Engineer: The target is a macro domain-containing protein from Flavobacteriaceae, or possibly one domain of it: MFKQTVASQNETLKKENMLPRGSALITTSGKLAKSGIYAIINAATGSMTKSGSLFEPTKDSLTQSIINSFKLLDANSYNKIAVPYICGGIFKTRMGVTNEQLAKLIIDVCFKANPDASKFVLVMIDYHIYKIFETILIKDYPKIDTKAILKQGSVTDFNIHKCNTIMNASNMEVLFGDGLAGAIGSATGDKVTINNQALAEIKTFWK

The starting nanobody, numbered sequentially along its chain, is: EVQLVESGGGLVQAGGSLRLSCVASGITFSKHFMAWYRQPPGNERDWVATIFKRLTDYADSVKGRFTVSRDNAKNTLYLQMNSLEPEDTATYYCWDYNNKIWGQGTLVTVSS

Predicted starting complex, target first:
Amino acid sequence: MFKQTVASQNETLKKENMLPRGSALITTSGKLAKSGIYAIINAATGSMTKSGSLFEPTKDSLTQSIINSFKLLDANSYNKIAVPYICGGIFKTRMGVTNEQLAKLIIDVCFKANPDASKFVLVMIDYHIYKIFETILIKDYPKIDTKAILKQGSVTDFNIHKCNTIMNASNMEVLFGDGLAGAIGSATGDKVTINNQALAEIKTFWK
Amino acid sequence: EVQLVESGGGLVQAGGSLRLSCVASGITFSKHFMAWYRQPPGNERDWVATIFKRLTDYADSVKGRFTVSRDNAKNTLYLQMNSLEPEDTATYYCWDYNNKIWGQGTLVTVSS
């Protein structure tokens, strides 16, 4: 079995039109712009279809994808990002983590990226997951107003979170799949246009 | 201190073309989400198009006929409107999503 160099690994990803694990990529939001959500930041934690060290979602790739998502947040004083329960589906299983472990990781990385929580709102559609996030926030971040930064509802509903940007649980191809990503894609009203934007940005990344 | 000023509106015959401009001051255009909206007489303001860097989105009613673009050197946002129809008659506004500021609007009238 051959071990690939970093250059060879990058050529593989470039040929497949894939971002490296832990990347993030911004697109427009389609019809979500009408309500005030004008951007999607796609956190590319791993591959849905490929396995192996280049493609597996890990705690580190999730951490880096969240950090890179905050770096991409095109901030004026009014830019905020709504962060859903990313990687809560098949990627959680492949990472071998519990809901509590994943929730703590997401919370801790968001606060590392933005310690005063001025730029993010955590948005959980599932009430059980919401309560896990609530418990961790009260315990680990007691000086933060939990109700101000934790909401129950959909990231596609601007009125829930008032954020102009949403984070998407994406893959290395930045294609809308099922679950959370599929719901976001449907709410844009034009998955094809946004997928084509993502492809163009991936190609720019490799230049 | 951010200002957006639209221009280029006017009377045009159906099937014609028009290019609107939105000149901005006090911002770095290349990093903002910008949009065009329009308000037909007696109706609500409707979203037309969004641009961020080279990424664009369009309302279904204008896809294929309208093109949003920008010129960073001139600090100007454009809306190229082709194959105009009477239903395109409206006041057109540019919008800066990042600063939440509207321009004053420019009236487009499409005659049959």

Analyst: All structures and binding effects here are computed, and experiments would be needed to confirm them.

Engineer: The first design makes p.Phe33Val and p.Asp57Tyr in the nanobody. Phe33, in CDR1, lies against the target's Ile26, Thr28, Tyr38 and Ala39. Asp57, in CDR2, hydrogen-bonds to the target's Thr28 and Gly30 backbone. What happens?

Analyst: The modelled interaction gets weaker, with no reliable binding arrangement. Valine may fill too little of the ring's space, but the effects can't be separated.

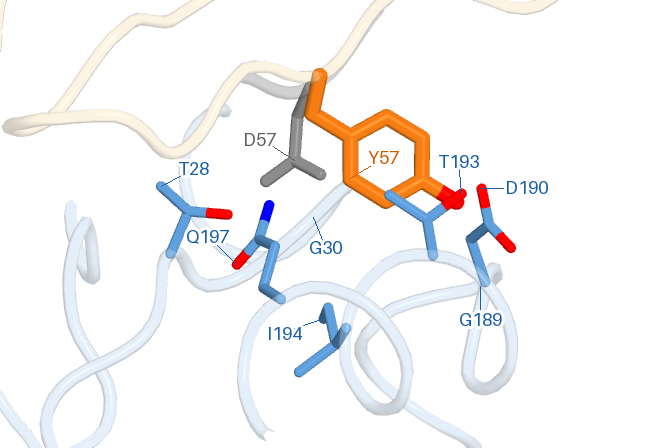
The p.Asp57Tyr variant overlaid on the earlier pose near target Thr28, Gly30 and Asp190, with the old side chain gray, the new one orange and target residues blue. Throughout, dashed lines are the polar contacts of just the one model drawn; the text goes by what most predictions agree on, which may be fewer bonds.

Engineer: What about p.Phe33His with p.Lys53Arg? Lys53, in CDR2, has no lasting contact with the target.

Analyst: This gives a weaker modelled interaction and an uncertain placement. Histidine keeps a ring but is more polar, which may suit that largely hydrophobic patch poorly.

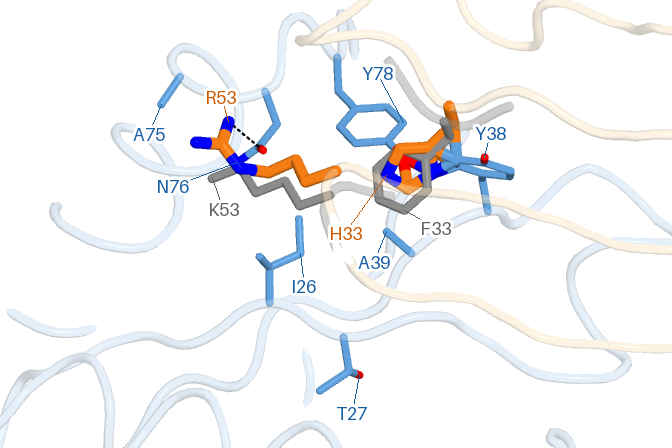
The changes p.Phe33His and p.Lys53Arg, with target Ile26, Tyr38 and Ala39.

Engineer: Next are p.Leu55Ile and p.Asp57Asn. Leu55, in CDR2, rests against Gln197 on a target helix.

Analyst: The modelled interaction weakens, and the nanobody finds no settled position. Both changes look conservative, yet isoleucine branches nearer the backbone, and asparagine loses the charge. Either could matter.

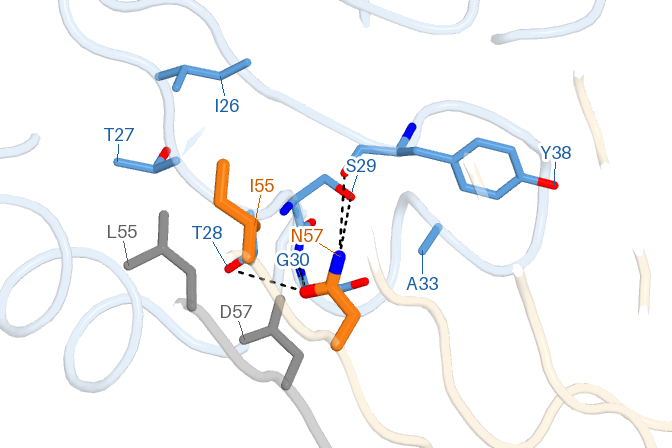
The changes p.Asp57Asn and p.Leu55Ile, with target Ile26, Thr28 and Gly30.

Engineer: And p.Phe52Leu with p.Asp57Trp? Phe52, in CDR2, touches the target's Ile26.

Analyst: Here the modelled interaction is weaker, without a trustworthy pose. Tryptophan may be too bulky for aspartate's place, though the pair doesn't isolate it.

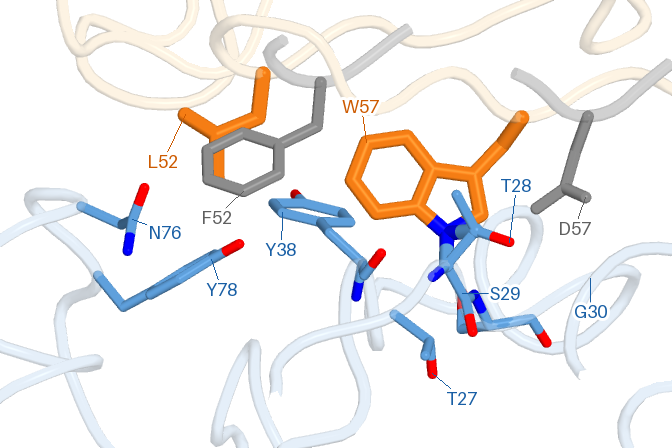
The changes p.Asp57Trp and p.Phe52Leu, with target Thr28, Gly30 and Tyr38.

Engineer: Suppose we combine p.Phe33Leu and p.Tyr97His. Tyr97, in CDR3, sits against the target's Tyr38.

Analyst: That weakens the modelled interaction and leaves the docking unresolved. Both original rings touch the target's Tyr38, so altering them together may loosen that area.

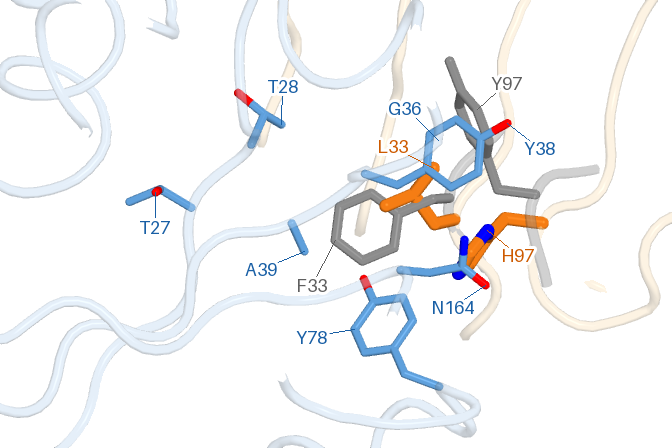
The changes p.Phe33Leu and p.Tyr97His, with target Thr28, Tyr38 and Ala39.

Engineer: How about p.Phe52Tyr and p.Tyr97Arg, at the rings touching target Ile26 and Tyr38?

Analyst: The modelled interaction comes out weaker, with no dependable complex. Adding a hydroxyl and a charge at nonpolar contacts could be costly, since polar groups need partners when they leave water.

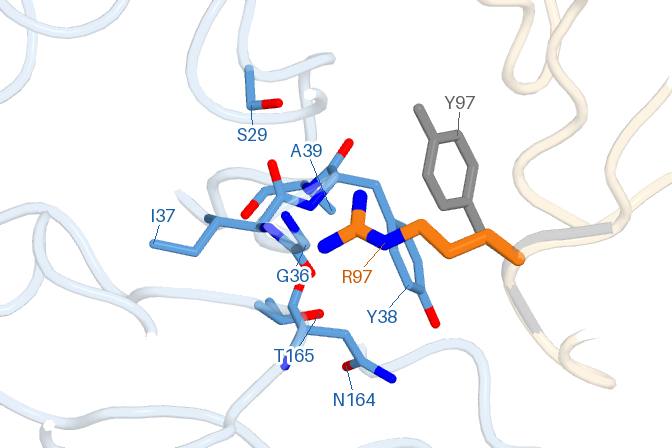
The p.Tyr97Arg variant overlaid on the earlier pose, with target Tyr38, Ala39 and Asn164.

Engineer: Now p.Phe33Arg and p.Leu55Phe, replacing the ring on the target's Ile26 patch and the leucine beside its Gln197?

Analyst: A weaker modelled interaction results, and the pose is doubtful. That patch offers arginine no obvious acidic partner, although the new phenylalanine could also contribute.

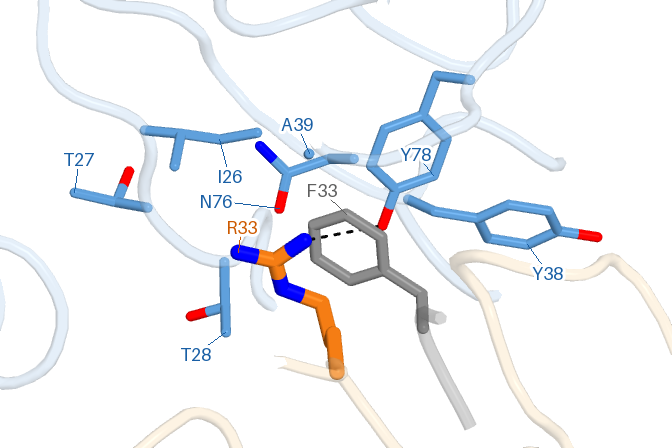
The change p.Phe33Arg, with target Ile26, Thr28, Tyr38 and Ala39.

Engineer: At those same positions, what do p.Phe33Ile and p.Leu55Tyr do?

Analyst: The modelled interaction is about unchanged, so the starting sequence remains the working design. Ile33 only grazes the target's Tyr38 and Ala39, while Tyr55 spreads over its Gln197, Ala200 and Glu201, hydrogen-bonding to the last. The nanobody's Thr50, Phe52 and Lys53 gain contacts, but its hydrogen bonds to target Gln197 and Gly30 disappear. Gains and losses seem to cancel.

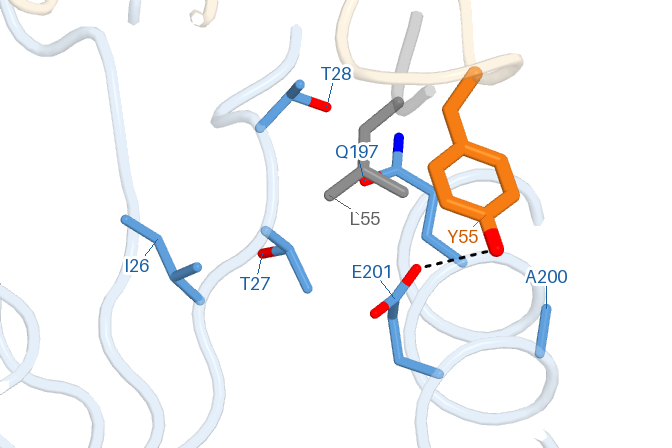
The change p.Leu55Tyr, with target Gln197, Ala200 and Glu201.

Engineer: Then comes p.His32Asn with p.Leu55Glu. His32, in CDR1, makes no consistent contact, while Leu55 meets target Gln197.

Analyst: The modelled interaction gets weaker, and no clear pose emerges. A glutamate might be repelled by the target's nearby Glu201.

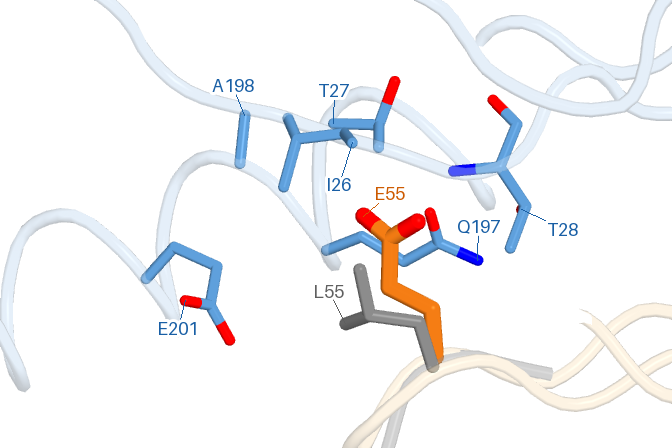
The p.Leu55Glu variant overlaid on the earlier pose, with target Gln197 and Glu201.

Engineer: What about p.Asp57Tyr with p.Tyr97Ile? That replaces the aspartate bonded to target Thr28 and Gly30, and the ring against target Tyr38.

Analyst: The modelled interaction gets stronger, and this becomes the working design. Tyr57 stretches across the target's Thr28, Gly30, Lys31, Asp190 and Thr193, hydrogen-bonding to Asp190. Ile97 touches target Tyr38 and Asn164. The nanobody's framework Tyr37 gains a hydrogen bond to target Tyr38, while Phe33 leaves target Thr28. Tyr57's wider reach plausibly helps, but it also appears in the weaker first design, so the accompanying change matters.

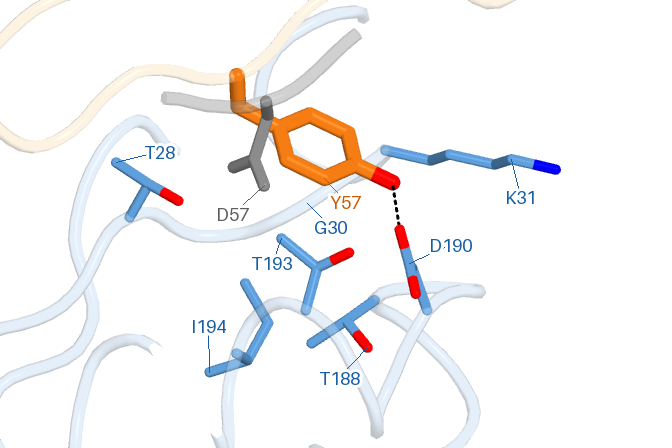
The change p.Asp57Tyr, with target Thr28, Gly30, Lys31, Asp190 and Thr193.

Engineer: From there, what if both new residues shrink, through p.Tyr57Thr and p.Ile97Val?

Analyst: The modelled interaction becomes weaker. Thr57 reaches only the target's Thr28 and Gly30, while Val97 touches its Tyr38 and Tyr78. The nanobody's Trp95 gains a hydrogen bond to target Tyr38, apparently too little to offset the lost reach toward Asp190 and Asn164.

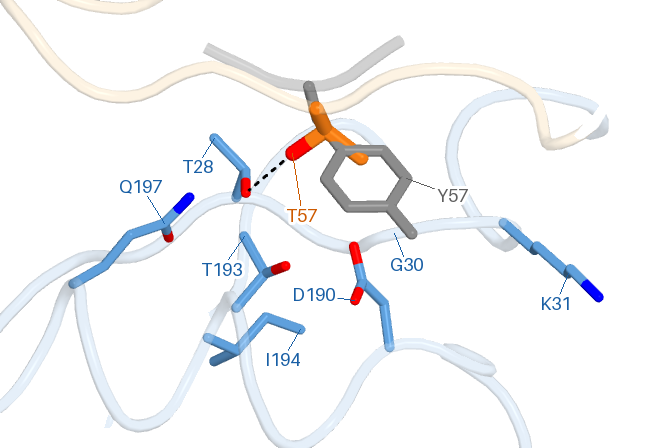
The change p.Tyr57Thr, with target Thr28, Gly30 and Asp190.

Engineer: And p.Phe33Val with p.Thr56Ser? Phe33 now contacts target Ile26, Tyr38 and Ala39, and the backbone of Thr56 hydrogen-bonds to target Gln197.

Analyst: The modelled interaction is far weaker, with no credible placement. Serine has the same backbone atoms, so suspicion falls on Val33, present in two weaker designs. Still, losing threonine's methyl could alter the loop.

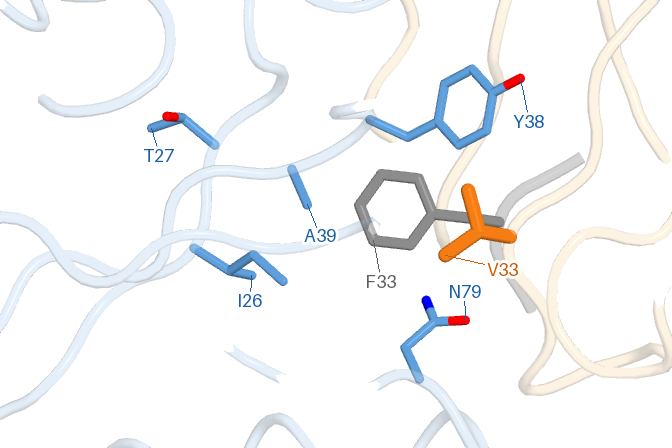
The change p.Phe33Val, with target Ile26, Tyr38 and Ala39.

Engineer: Next, p.Arg54Lys and p.Ile97Tyr. Arg54, in CDR2, just brushes target Thr204, and Ile97 meets target Tyr38 and Asn164.

Analyst: These weaken the modelled interaction. Lys54 holds no regular contact, and Tyr97 keeps only target Tyr38. The nanobody's Tyr37 loses its hydrogen bond, and Tyr57 switches from target Asp190 to the Thr188 backbone. The larger ring may shift how the nanobody sits.

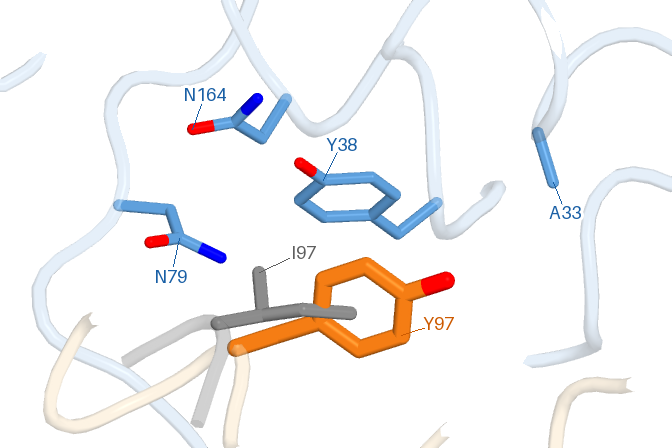
The change p.Ile97Tyr, with target Tyr38, Asn79 and Asn164.

Engineer: Consider p.Tyr57Leu with p.Lys100Arg. Tyr57 bonds to target Asp190, while Lys100, in CDR3, lies against target Tyr78 and hydrogen-bonds to Asn164.

Analyst: The modelled interaction gets much weaker, and the pose becomes unreliable. Leucine cannot supply tyrosine's hydrogen bond, and arginine's broader tip may fit differently from lysine's.

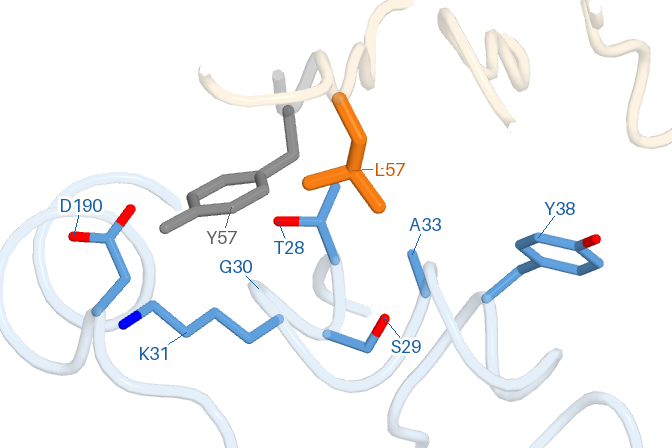
The change p.Tyr57Leu, with target Thr28, Gly30 and Asp190.

Engineer: What happens with p.Phe29Ile and p.Tyr57Asp? Phe29, in CDR1, has no persistent contact, and the second change restores the original residue in place of the tyrosine bonded to target Asp190.

Analyst: We get a weaker modelled interaction. Ile29 also stays off the target. Asp57 recovers its hydrogen bonds to target Thr28 and Gly30 but puts a negative charge near Asp190. That repulsion and the smaller footprint probably explain the decline, despite a new bond from the nanobody's Asn98 to the target's Ser77 backbone.

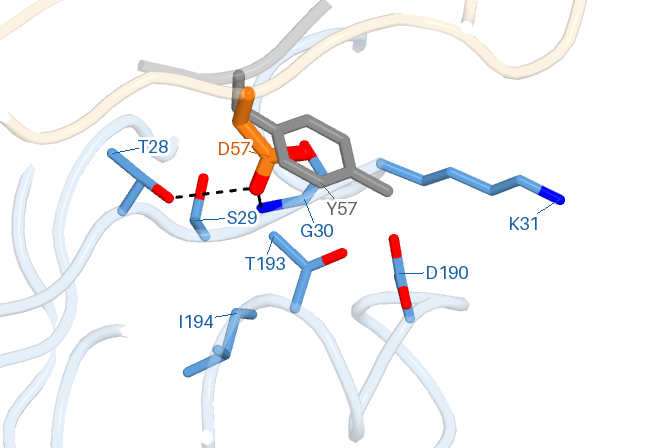
The change p.Tyr57Asp, with target Thr28, Gly30 and Asp190.

Engineer: And p.Tyr57His with p.Lys100Trp, at the residues bonded to target Asp190 and Asn164?

Analyst: The modelled interaction weakens sharply, leaving no convincing pose. Histidine is shorter than tyrosine, and tryptophan replaces a flexible charged chain with a rigid ring system, so both bonds may be at risk.

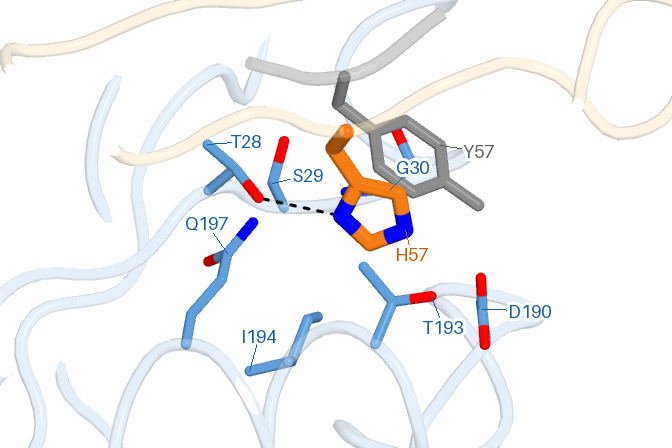
The change p.Tyr57His, with target Thr28, Asp190 and Thr193.

Engineer: What about p.Phe52Leu with p.Asn99Leu? Phe52 touches target Ile26, while Asn99, in CDR3, skims target Asn76 and Tyr78.

Analyst: The modelled interaction gets far stronger, making this the working design. Leu52 contacts the target's Ile26, Thr28 and Ala39, while Phe33 withdraws from its Tyr38 and Ala39. The nanobody's Trp95 gains a hydrogen bond to target Tyr38, and Leu99 only grazes target Tyr78.

Flexible leucine may settle into this patch better than a flat ring. However, Leu52 also appears in the weaker design with Trp57, and Leu99 could influence its loop, so neither earns sole credit.

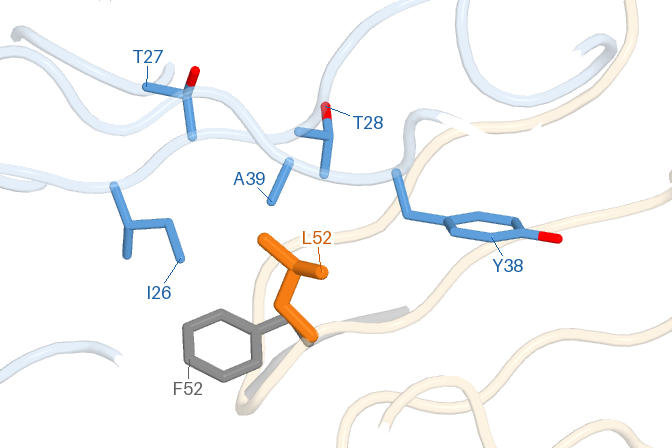
The change p.Phe52Leu, with target Ile26, Thr28 and Ala39.

Engineer: Now take p.Leu52Asp and p.Ile97Tyr. Leu52 covers that Ile26 patch, and Ile97 touches target Tyr38 and Asn164, bonding to the latter through its backbone.

Analyst: The modelled interaction is much weaker, with no well-defined placement. Burying aspartate against hydrophobic residues is probably costly, and the earlier return to Tyr97 also accompanies a decline.

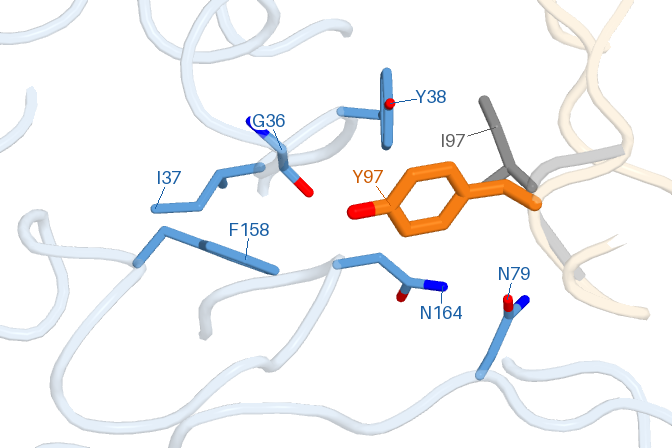
The p.Ile97Tyr variant overlaid on the earlier pose, with target Tyr38, Asn79 and Asn164.

Engineer: Which design is best overall?

Analyst: The one carrying p.Phe52Leu, p.Asp57Tyr, p.Tyr97Ile and p.Asn99Leu. Its modelled interaction is far stronger than the starting one, and its interface is confidently predicted.

Its sequence is: EVQLVESGGGLVQAGGSLRLSCVASGITFSKHFMAWYRQPPGNERDWVATILKRLTYYADSVKGRFTVSRDNAKNTLYLQMNSLEPEDTATYYCWDINLKIWGQGTLVTVSS

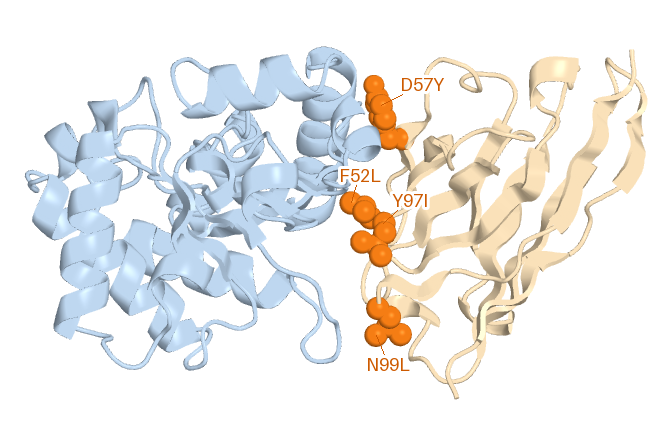
The whole final complex, with the target pale blue, the nanobody pale orange and side chains that differ from the start as orange spheres.

Engineer: What does this target want from a binder?

Analyst: The predictions favor hydrophobic side chains over the target's strand residues, with Leu52 covering Ile26, Thr28 and Ala39, and Phe33 beside Ile26. They favor tyrosine at nanobody position 57, long enough to span from target Thr28 to Thr193 and hydrogen-bond to Asp190. Around target Tyr38, they favor isoleucine at 97, with hydrogen bonds from the nanobody's Tyr37 and Trp95. Leucine at 99 belongs to the best combination, though its contacts explain little.

The nanobody's Leu55 and Thr56 backbone hold the target's Gln197. Complementary charges complete the predicted interface: nanobody Asp46, Arg54, Asp60 and Lys63 pair with target Lys34, Glu201, Lys31 and Asp190, respectively.

The predictions disfavor charge at nanobody positions 33 and 52, valine at 33, acids at 55 or 57 near the target's own acids, and replacing Tyr57 with shorter side chains. Because every change comes paired with another, these preferences remain inferences.